# An antibody interface with a fatty-acid binding protein domain

A histidine lies among small aliphatic residues on the strands of this binding site, opposite helices rich in charged side chains. The target is a cytosolic fatty-acid binding protein domain-containing protein from *Didymodactylos carnosus*, and the binder is an antibody Fv, numbered sequentially along each chain. All structures and binding changes are computed, not measured, and reflect a model's assessment of each variant's interface.

Target: MASSRDSEVEKLKGTWDYIDGENFDDFMKELVEFNETRADGAEVKGTITFSNGRWVHKAVDKDGKVAMVERYIDEKGQQQVVMTCGKVTAKRWYKRV

Starting design: VH: QVQLKQSGAELMKPGASVKISCKATGYTFTNYYMEWVKQRPGHGLEWIGEINPRRGRTNYNEKFKGKATLTADTSSNTAYMQLSSLTSEDSAVYYCAREEIDPDNPFQYGGLYFWGQGTSVTVSS VL: DIQLTQSPASLSASVGETVTITCRASGNEDLSIAWYQQKQGKSPQLLVYNIDSLADGVPSRFSGSGSGTQYSLKINSLQPEDFGNYYCQHRDFSSITFGGGTKLELK

Here is the predicted structure of the unmutated complex.
């Protein structure tokens, strides 16, 4: 277990219902190419950090392409999930149940 | 809803070839790998291989190289598996399944959540 | 090139019991382990992925655990609908390997 914990990380836990998202198909298009490039095991190079209310998981493939997931609670109390692969960004957001 | 619908049961003679289809609906076909799995009675599950439908690239279990050929037709959103030189050992149920990527954690394998209904191939002895 | 050995090959248990099925890997690197249930005449159903993540729709009485070369599926408070075959699975970027299976019979 390498990630640190604090009270703000605990806010991301629990049960969340999907509300909506955008640009997910374009993200998946990039991700499937990222995963094909990771066939040599590059996935194990991912890191998780937490600061300023954001949980961030980042990985880099053998060609230097970055994939990243960020999670945080917005001002409405919704969990925002921002996913980036290369230059493509997608979002999904959830409400606590 | 994601659905994988496979072609119907096949009765085949030894030495023949068969082509099984797996039609995908409810998602963008080219954004996900398609997996193929064999199940003989009493032998559990065996992974045959996978295909990236957009690029056509395949990975095969070494045991099935030369036996199975995976293809995909993006105009009909259909994956295919051809089995050649059939023997009684090829009598089995064959499944297609979509590899999952957790939509909220792309760094985790999501397992095989969506499966086709299976296609029974019987090779007469 | 990881091989998976499941144990036991079969077991019988009563409703309400807790059972554990194990999956041993031939390697000792971090593994992506999934578990499947398959009932007679049906497609496999995903139970657990990435060692301990419960798939959508799976009852919380199922749980996965493990590290290194040893992985387990635990079923608390066994129900009549839980009998069938169980398979572990390892996935890396280029291949999938299944364990040999465990048959769970209810008394």
């Amino acid at each position: 277990m390498a990630s640190s914990r604090d009270s703000e990380v605990e806010k991301l836990k629990g049960t969340w219902d999907y509300i909506d998202g955008e640009n997910f198909d374009d993200f998946m298009k990039e991700l499937v190419e990222f995963n094909e490039t990771r066939a040599d095991g590059a996935e194990v190079k991912g890191t998780i950090t937490f600061s300023n209310g954001r949980w961030v998981h980042k990985a880099v493939d053998k060609d230097g392409k970055v994939a990243m997931v960020e999670r945080y609670i917005d001002e409405k109390g919704q969990q925002q999930v921002v996913m980036t692969c290369g230059k493509v960004t997608a979002k999904r957001w959830y409400k606590r149940v | 809803q994601v659905q994988l619908k496979q072609s119907g049961a096949e009765l085949m003679k030894p030495g023949a070839s068969v082509k099984i289809s797996c039609k995908a609906t409810g998602y963008t076909f080219t954004n996900y790998y398609m997996e193929w799995v064999k199940q003989r009675p009493g032998h559990g599950l065996e992974w045959i291989g996978e295909i990236n439908p957009r690029r056509g690239r395949t990975n095969y279990n070494e045991k099935f190289k030369g036996k199975a050929t995976l293809t995909a037709d993006t105009s009909s959103n259909t994956a295919y598996m051809q089995l050649s030189s059939l023997t009684s050992e090829d009598s089995a149920v064959y499944y297609c399944a979509r590899e999952e990527i957790d939509p909220d954690n792309p760094f985790q394998y999501g397992g095989l959540y969506f499966w086709g209904q299976g296609t029974s191939v019987t090779v007469s002895s | 090139d990881i091989q998976l050995t499941q144990s036991p090959a079969s077991l019988s248990a009563s409703v309400g019991e807790t059972v554990t099925i194990t999956c041993r890997a031939s390697g000792n690197e971090d593994l992506s382990i999934a578990w499947y249930q398959q009932k007679q005449g049906k497609s496999p159903q995903l139970l657990v992925y990435n060692i301990d993540s419960l798939a959508d729709g799976v009852p919380s009485r199922f749980s996965g655990s493990g590290s290194g070369t040893q992985y387990s599926l635990k079923i608390n408070s066994l129900q009549p609908e839980d009998f069938g075959n169980y398979y572990c699975q390892h996935r890396d970027f280029s291949s999938i390997t299944f364990g040999g299976g465990t048959k769970l019979e209810l008394k």

Each variant is built on, and compared with, the incumbent, the best design so far.

## The strand face and the acidic helix

Against the target, heavy-chain F107I with light-chain S53N makes for a better predicted binder, which becomes the incumbent. In CDR-H3, Ile107 keeps phenylalanine's contacts with target His57, Ala67 and Val69 but gives up Ala59 and Met68. Heavy-chain Asn105 now reaches target Trp55 and hydrogen-bonds to His57, suggesting that the smaller side chain lets the loop settle differently. Light-chain position 53 makes no steady contact either way, although its contribution cannot be separated.

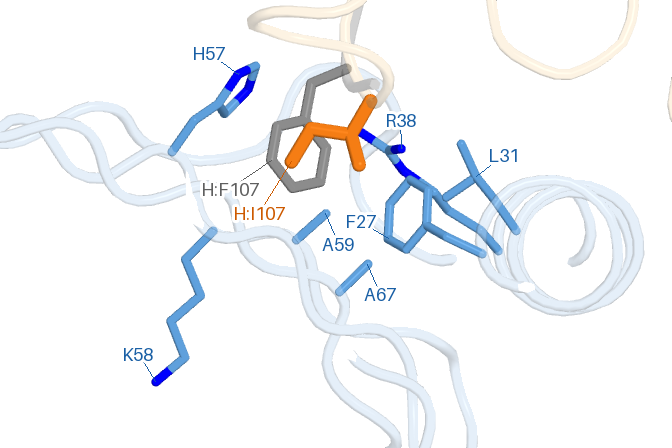
Heavy-chain F107I beside target His57, Ala59 and Ala67, with the old side chain gray, the new one orange and target residues blue. Only one of the repeated predictions is pictured each time, with dashes for its possible hydrogen bonds; some don't hold up in repeat predictions, and the text doesn't count them.

Heavy-chain R55K likely leaves predicted binding neither tighter nor looser, and is not retained. In CDR-H2, lysine loses arginine's packing against target Glu33 but preserves the salt bridge, so the charge may be what matters.

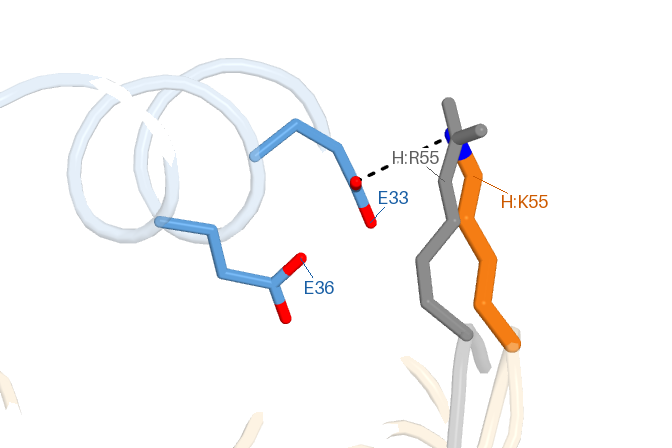
Heavy-chain R55K with target Glu33 and Glu36.

The heavy-chain R55K/I107D variant shows sharply reduced predicted binding. Lys55 again pairs with target Glu33. Asp107 hydrogen-bonds to target His57 and, through its backbone, Arg38, but abandons isoleucine's nonpolar contacts, while heavy-chain Asp104 trades target Arg92 and Tyr94 for Arg71. Since R55K alone is neutral, the probable cause is a carboxylate placed against a largely hydrophobic patch.

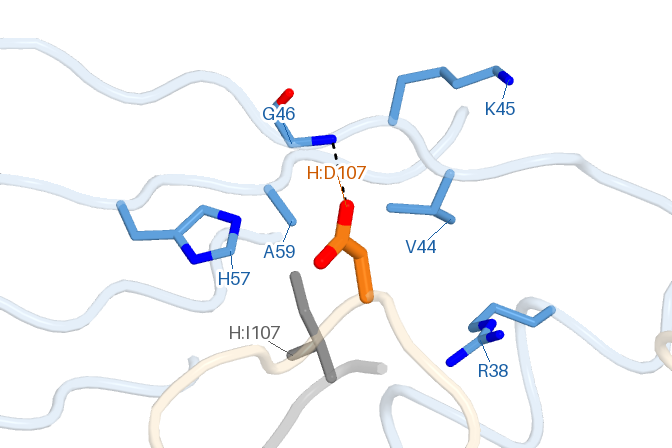
Heavy-chain I107D near target Arg38 and His57, with the old binder laid onto the new pose.

## The third loops and their neighbours

Light-chain R91Y makes for a better modelled binder and is carried forward. Neither side chain at this CDR-L3 position touches the target steadily. Elsewhere, heavy-chain Asn52 gains a hydrogen bond to target Glu33, and light-chain Phe93 meets target Asn35. The effect appears indirect, perhaps arising from better support of the loops.

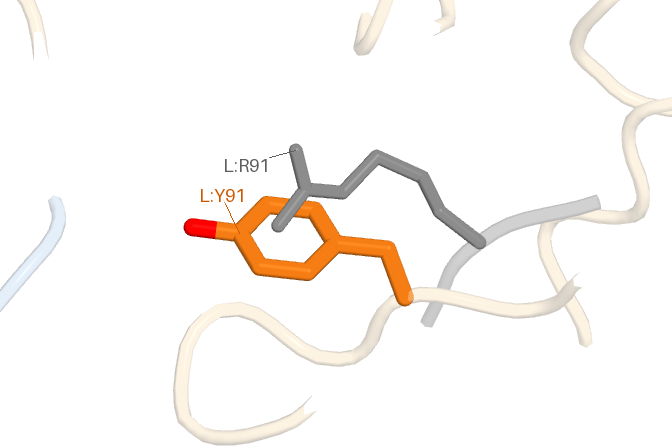
Light-chain R91Y, with no target residue close enough to be drawn.

Heavy-chain N52Q/D104N is expected to make the binder looser than the incumbent. The longer Gln52 exchanges hydrogen bonds to target Glu33 and Glu36 for contact with Val32. Neutral Asn104 still hydrogen-bonds to target Tyr94 but loses the Arg92 salt bridge and the Val81 contact. Either mutation could be responsible.

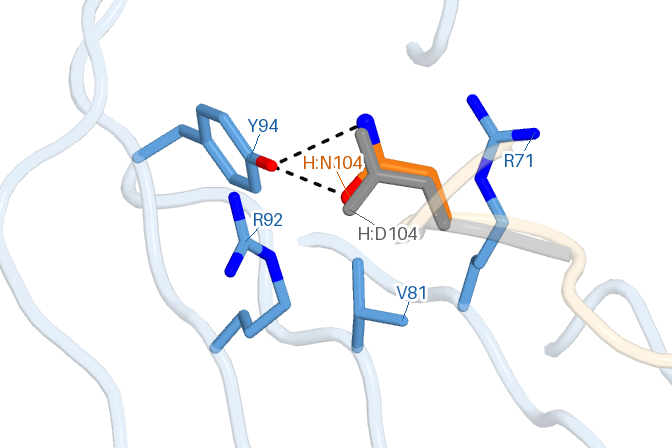
Heavy-chain D104N among target Arg71, Val81, Arg92 and Tyr94.

The variant combining heavy-chain I101V and light-chain S32Y shows improved predicted binding and becomes the incumbent. Though shorter, Val101 adds target Phe24 to the existing Met28 contact. In CDR-L1, Tyr32 lies against target Lys45 as serine did, and light-chain Asn50 gains a hydrogen bond to that lysine. An aromatic ring plausibly suits lysine's long aliphatic stem, but the credit cannot be divided between the mutations.

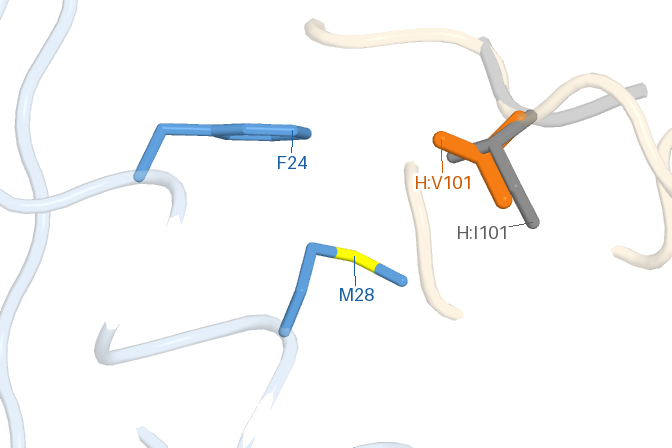
Heavy-chain I101V with target Phe24 and Met28.

## The tip of CDR-H3

Against the target, heavy-chain I107F/Y109F makes for a much worse predicted binder. Phe107 adds target Ala59 to its contacts but loses isoleucine's backbone hydrogen bond to Arg38. Position 109 has no steady contact before or after. Farther away, light-chain Leu31 loses its backbone hydrogen bond to target Lys45.

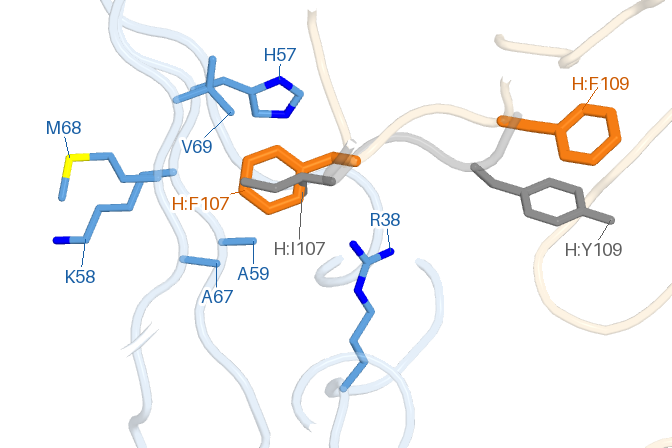
Heavy-chain I107F/Y109F with target Arg38, His57, Ala59 and Val69.

Heavy-chain I107F alone is likewise predicted to make the binder far looser, so Y109F is not needed to explain the preceding loss. The bond to target Arg38 again disappears, and heavy-chain Asn105 leaves target Trp55. The ring touches more of the strand face than isoleucine does, yet its bulk seems to displace the loop from other partners.

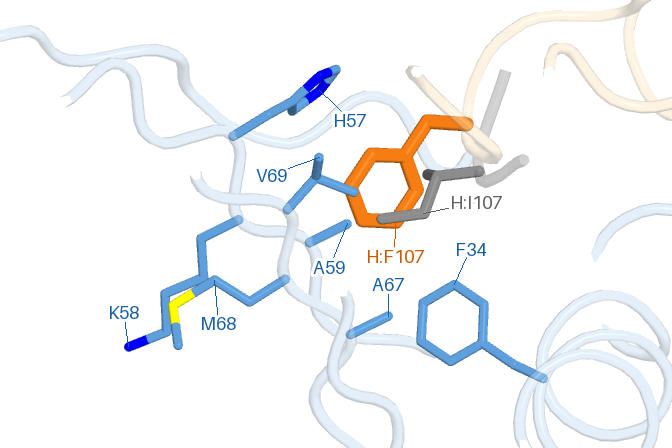
Heavy-chain I107F against target His57, Ala59, Ala67, Met68 and Val69.

## The light-chain rim and the CDR-H3 prolines

The light-chain I51Q/D92Y variant shows reduced modelled binding. Gln51 loses isoleucine's glancing contact with target Lys45. Tyr92 rests against target Val44, which aspartate only grazed, and hydrogen-bonds to the Gly41 backbone, while heavy-chain Asp104 leaves target Val81. These mixed changes do not clearly explain the decline.

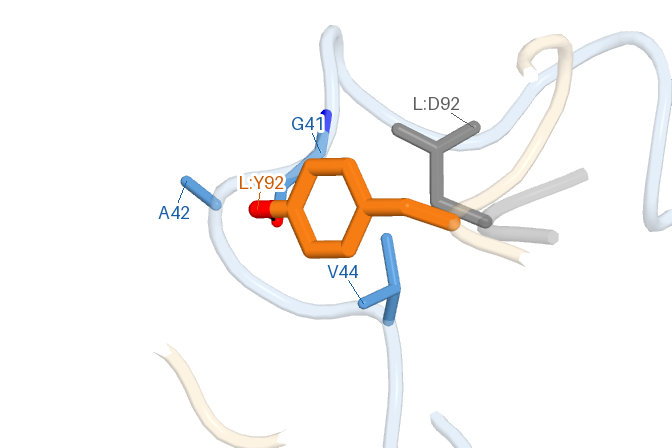
Light-chain D92Y beside target Gly41, Ala42 and Val44.

Heavy-chain Y33W/P106L makes for a far worse predicted binder. In CDR-H1, Trp33 still covers target Val32 and Glu36 but loses tyrosine's hydrogen bond to the glutamate, whose salt bridge with heavy-chain Arg57 also breaks. Leu106 retains target Met83 but loses Phe24 and Phe27, and heavy-chain Pro103 leaves target Phe24 and Arg92. Proline's rigid ring may hold the loop against this hydrophobic cluster, though either mutation could contribute.

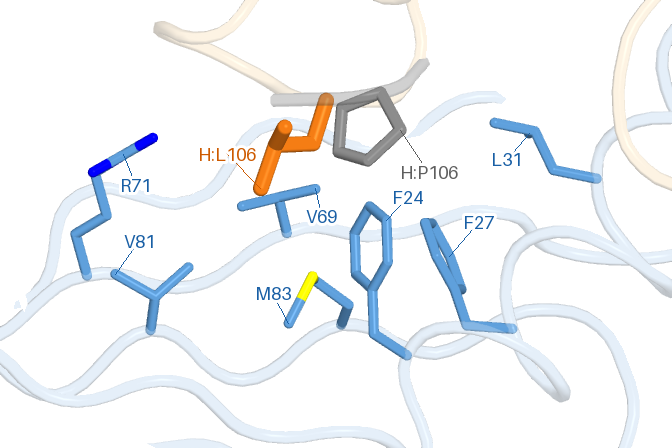
Heavy-chain P106L among target Phe24, Phe27 and Met83.

Light-chain Y32V likely loosens modelled binding relative to the incumbent. Valine makes no steady target contact where tyrosine lay against Lys45. This isolated change suggests that contact with the lysine is useful and that hydrophobicity alone cannot secure it.

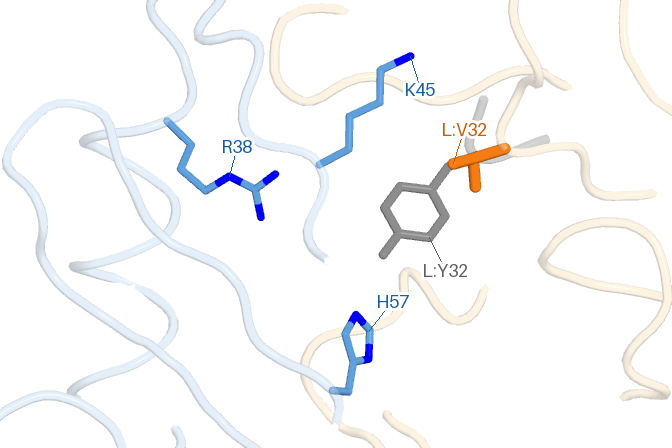
Light-chain Y32V near target Arg38, Lys45 and His57.

The variant pairing heavy-chain P103G with light-chain Y32W shows reduced predicted binding. Gly103 replaces proline's packing against target Phe24 and Arg92 with a backbone hydrogen bond to Arg92, and heavy-chain Asp104 loses its salt bridge to that arginine. Trp32 touches target Val44 as well as Lys45, but light-chain Asn50 no longer bonds to the lysine. A more flexible loop or an oversized ring could each explain the result.

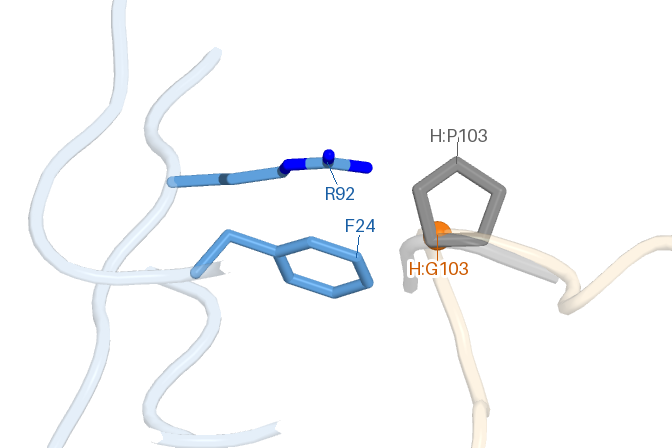
Heavy-chain P103G with target Phe24 and Arg92.

Against the target, light-chain E29L makes for an essentially unchanged predicted binder and is not kept. Leucine preserves glutamate's contact with target Gly41 and adds Ala42. This edge of CDR-L1 seems to tolerate either a charged or a nonpolar side chain.

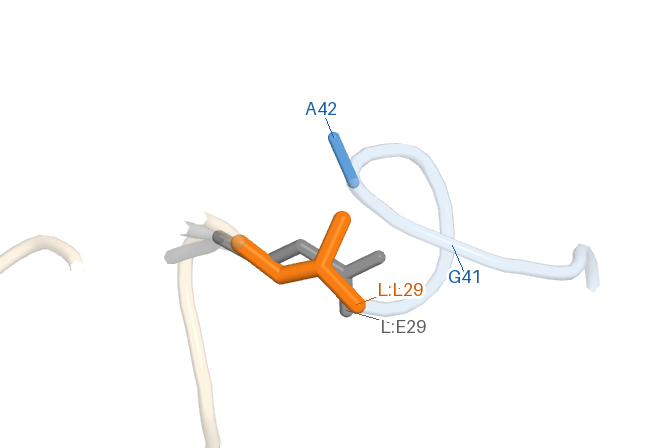
Light-chain E29L beside target Gly41 and Ala42.

## CDR-H2 and the helical face

Heavy-chain R54A/P106A is expected to make the binder much looser. Ala54 has no steady contact, which ends a close approach to like-charged target Lys29 but also removes packing there and the Glu33 salt bridge. Ala106 keeps target Phe27 and Met83 but loses Phe24. Heavy-chain Pro103 again leaves target Phe24 and Arg92, consistent with a structural role for Pro106, although the two mutations remain confounded.

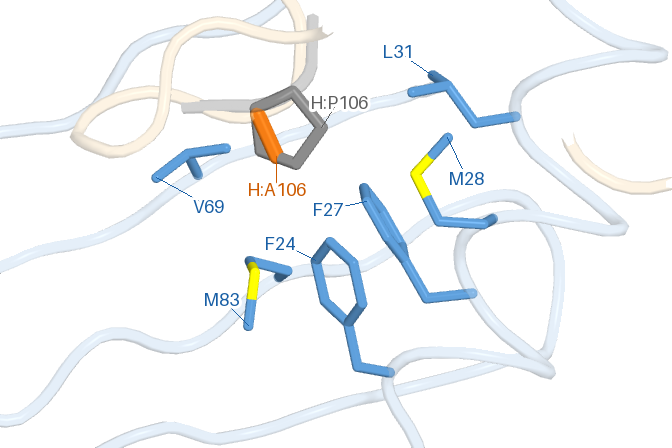
Heavy-chain P106A among target Phe24, Phe27 and Met83.

The heavy-chain R54Y/R55K variant shows reduced modelled binding. Tyr54 lies against target Lys29 but cannot form the Glu33 salt bridge, whereas Lys55 keeps its own. Given the earlier neutrality of R55K, the lost charge at position 54 is the likelier cause. Heavy-chain Pro103 also loses its contacts here, so that shift does not require a mutation at position 106.

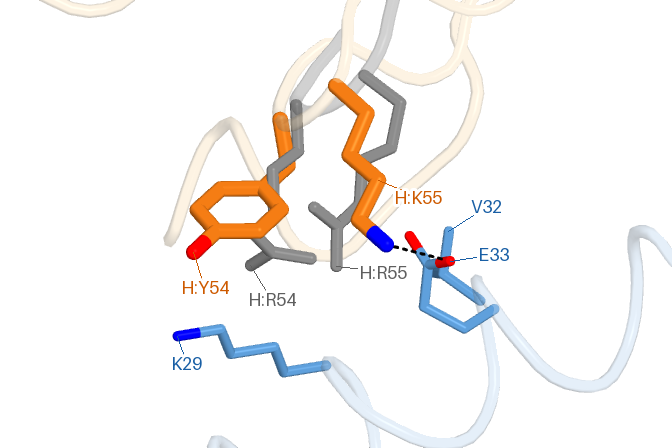
Heavy-chain R54Y/R55K with target Lys29, Val32 and Glu33.

## What the target asks of a binder

The best design carries heavy-chain I101V/F107I and light-chain S32Y/S53N/R91Y. It is predicted to bind far better than the starting design, with a confidently modelled interface.

Final design: VH: QVQLKQSGAELMKPGASVKISCKATGYTFTNYYMEWVKQRPGHGLEWIGEINPRRGRTNYNEKFKGKATLTADTSSNTAYMQLSSLTSEDSAVYYCAREEVDPDNPIQYGGLYFWGQGTSVTVSS VL: DIQLTQSPASLSASVGETVTITCRASGNEDLYIAWYQQKQGKSPQLLVYNIDNLADGVPSRFSGSGSGTQYSLKINSLQPEDFGNYYCQHYDFSSITFGGGTKLELK

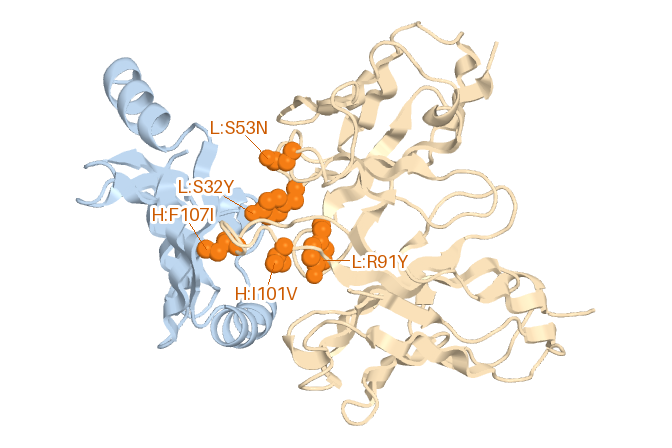
The final complex, with the target pale blue, the binder pale orange and side chains that differ from the start shown as orange spheres.

The predictions favor a compact, largely nonpolar CDR-H3. Heavy-chain position 107 is the clearest case: against target His57, Ala67, Met68 and Val69, isoleucine is preferred to a bulky ring or a carboxylate. On evidence from paired mutations, they also favor heavy-chain Val101, Pro103 and Pro106 around target Phe24, and Asp104 opposite target Arg92 and Tyr94.

On the helical face, the favored design meets target Glu33 and Glu36 with positive charges at heavy-chain positions 54, 55 and 57, and with hydrogen bonds from heavy-chain Tyr33 and Asn52. Lysine serves as well as arginine at position 55. In the light chain, the predictions prefer tyrosine to valine at position 32, beside target Lys45, and tyrosine to arginine at position 91, away from direct contact.

They disfavor variants that replace the CDR-H3 prolines, remove the charge at heavy-chain position 54 or 104, or gain a local contact at the expense of established ones nearby.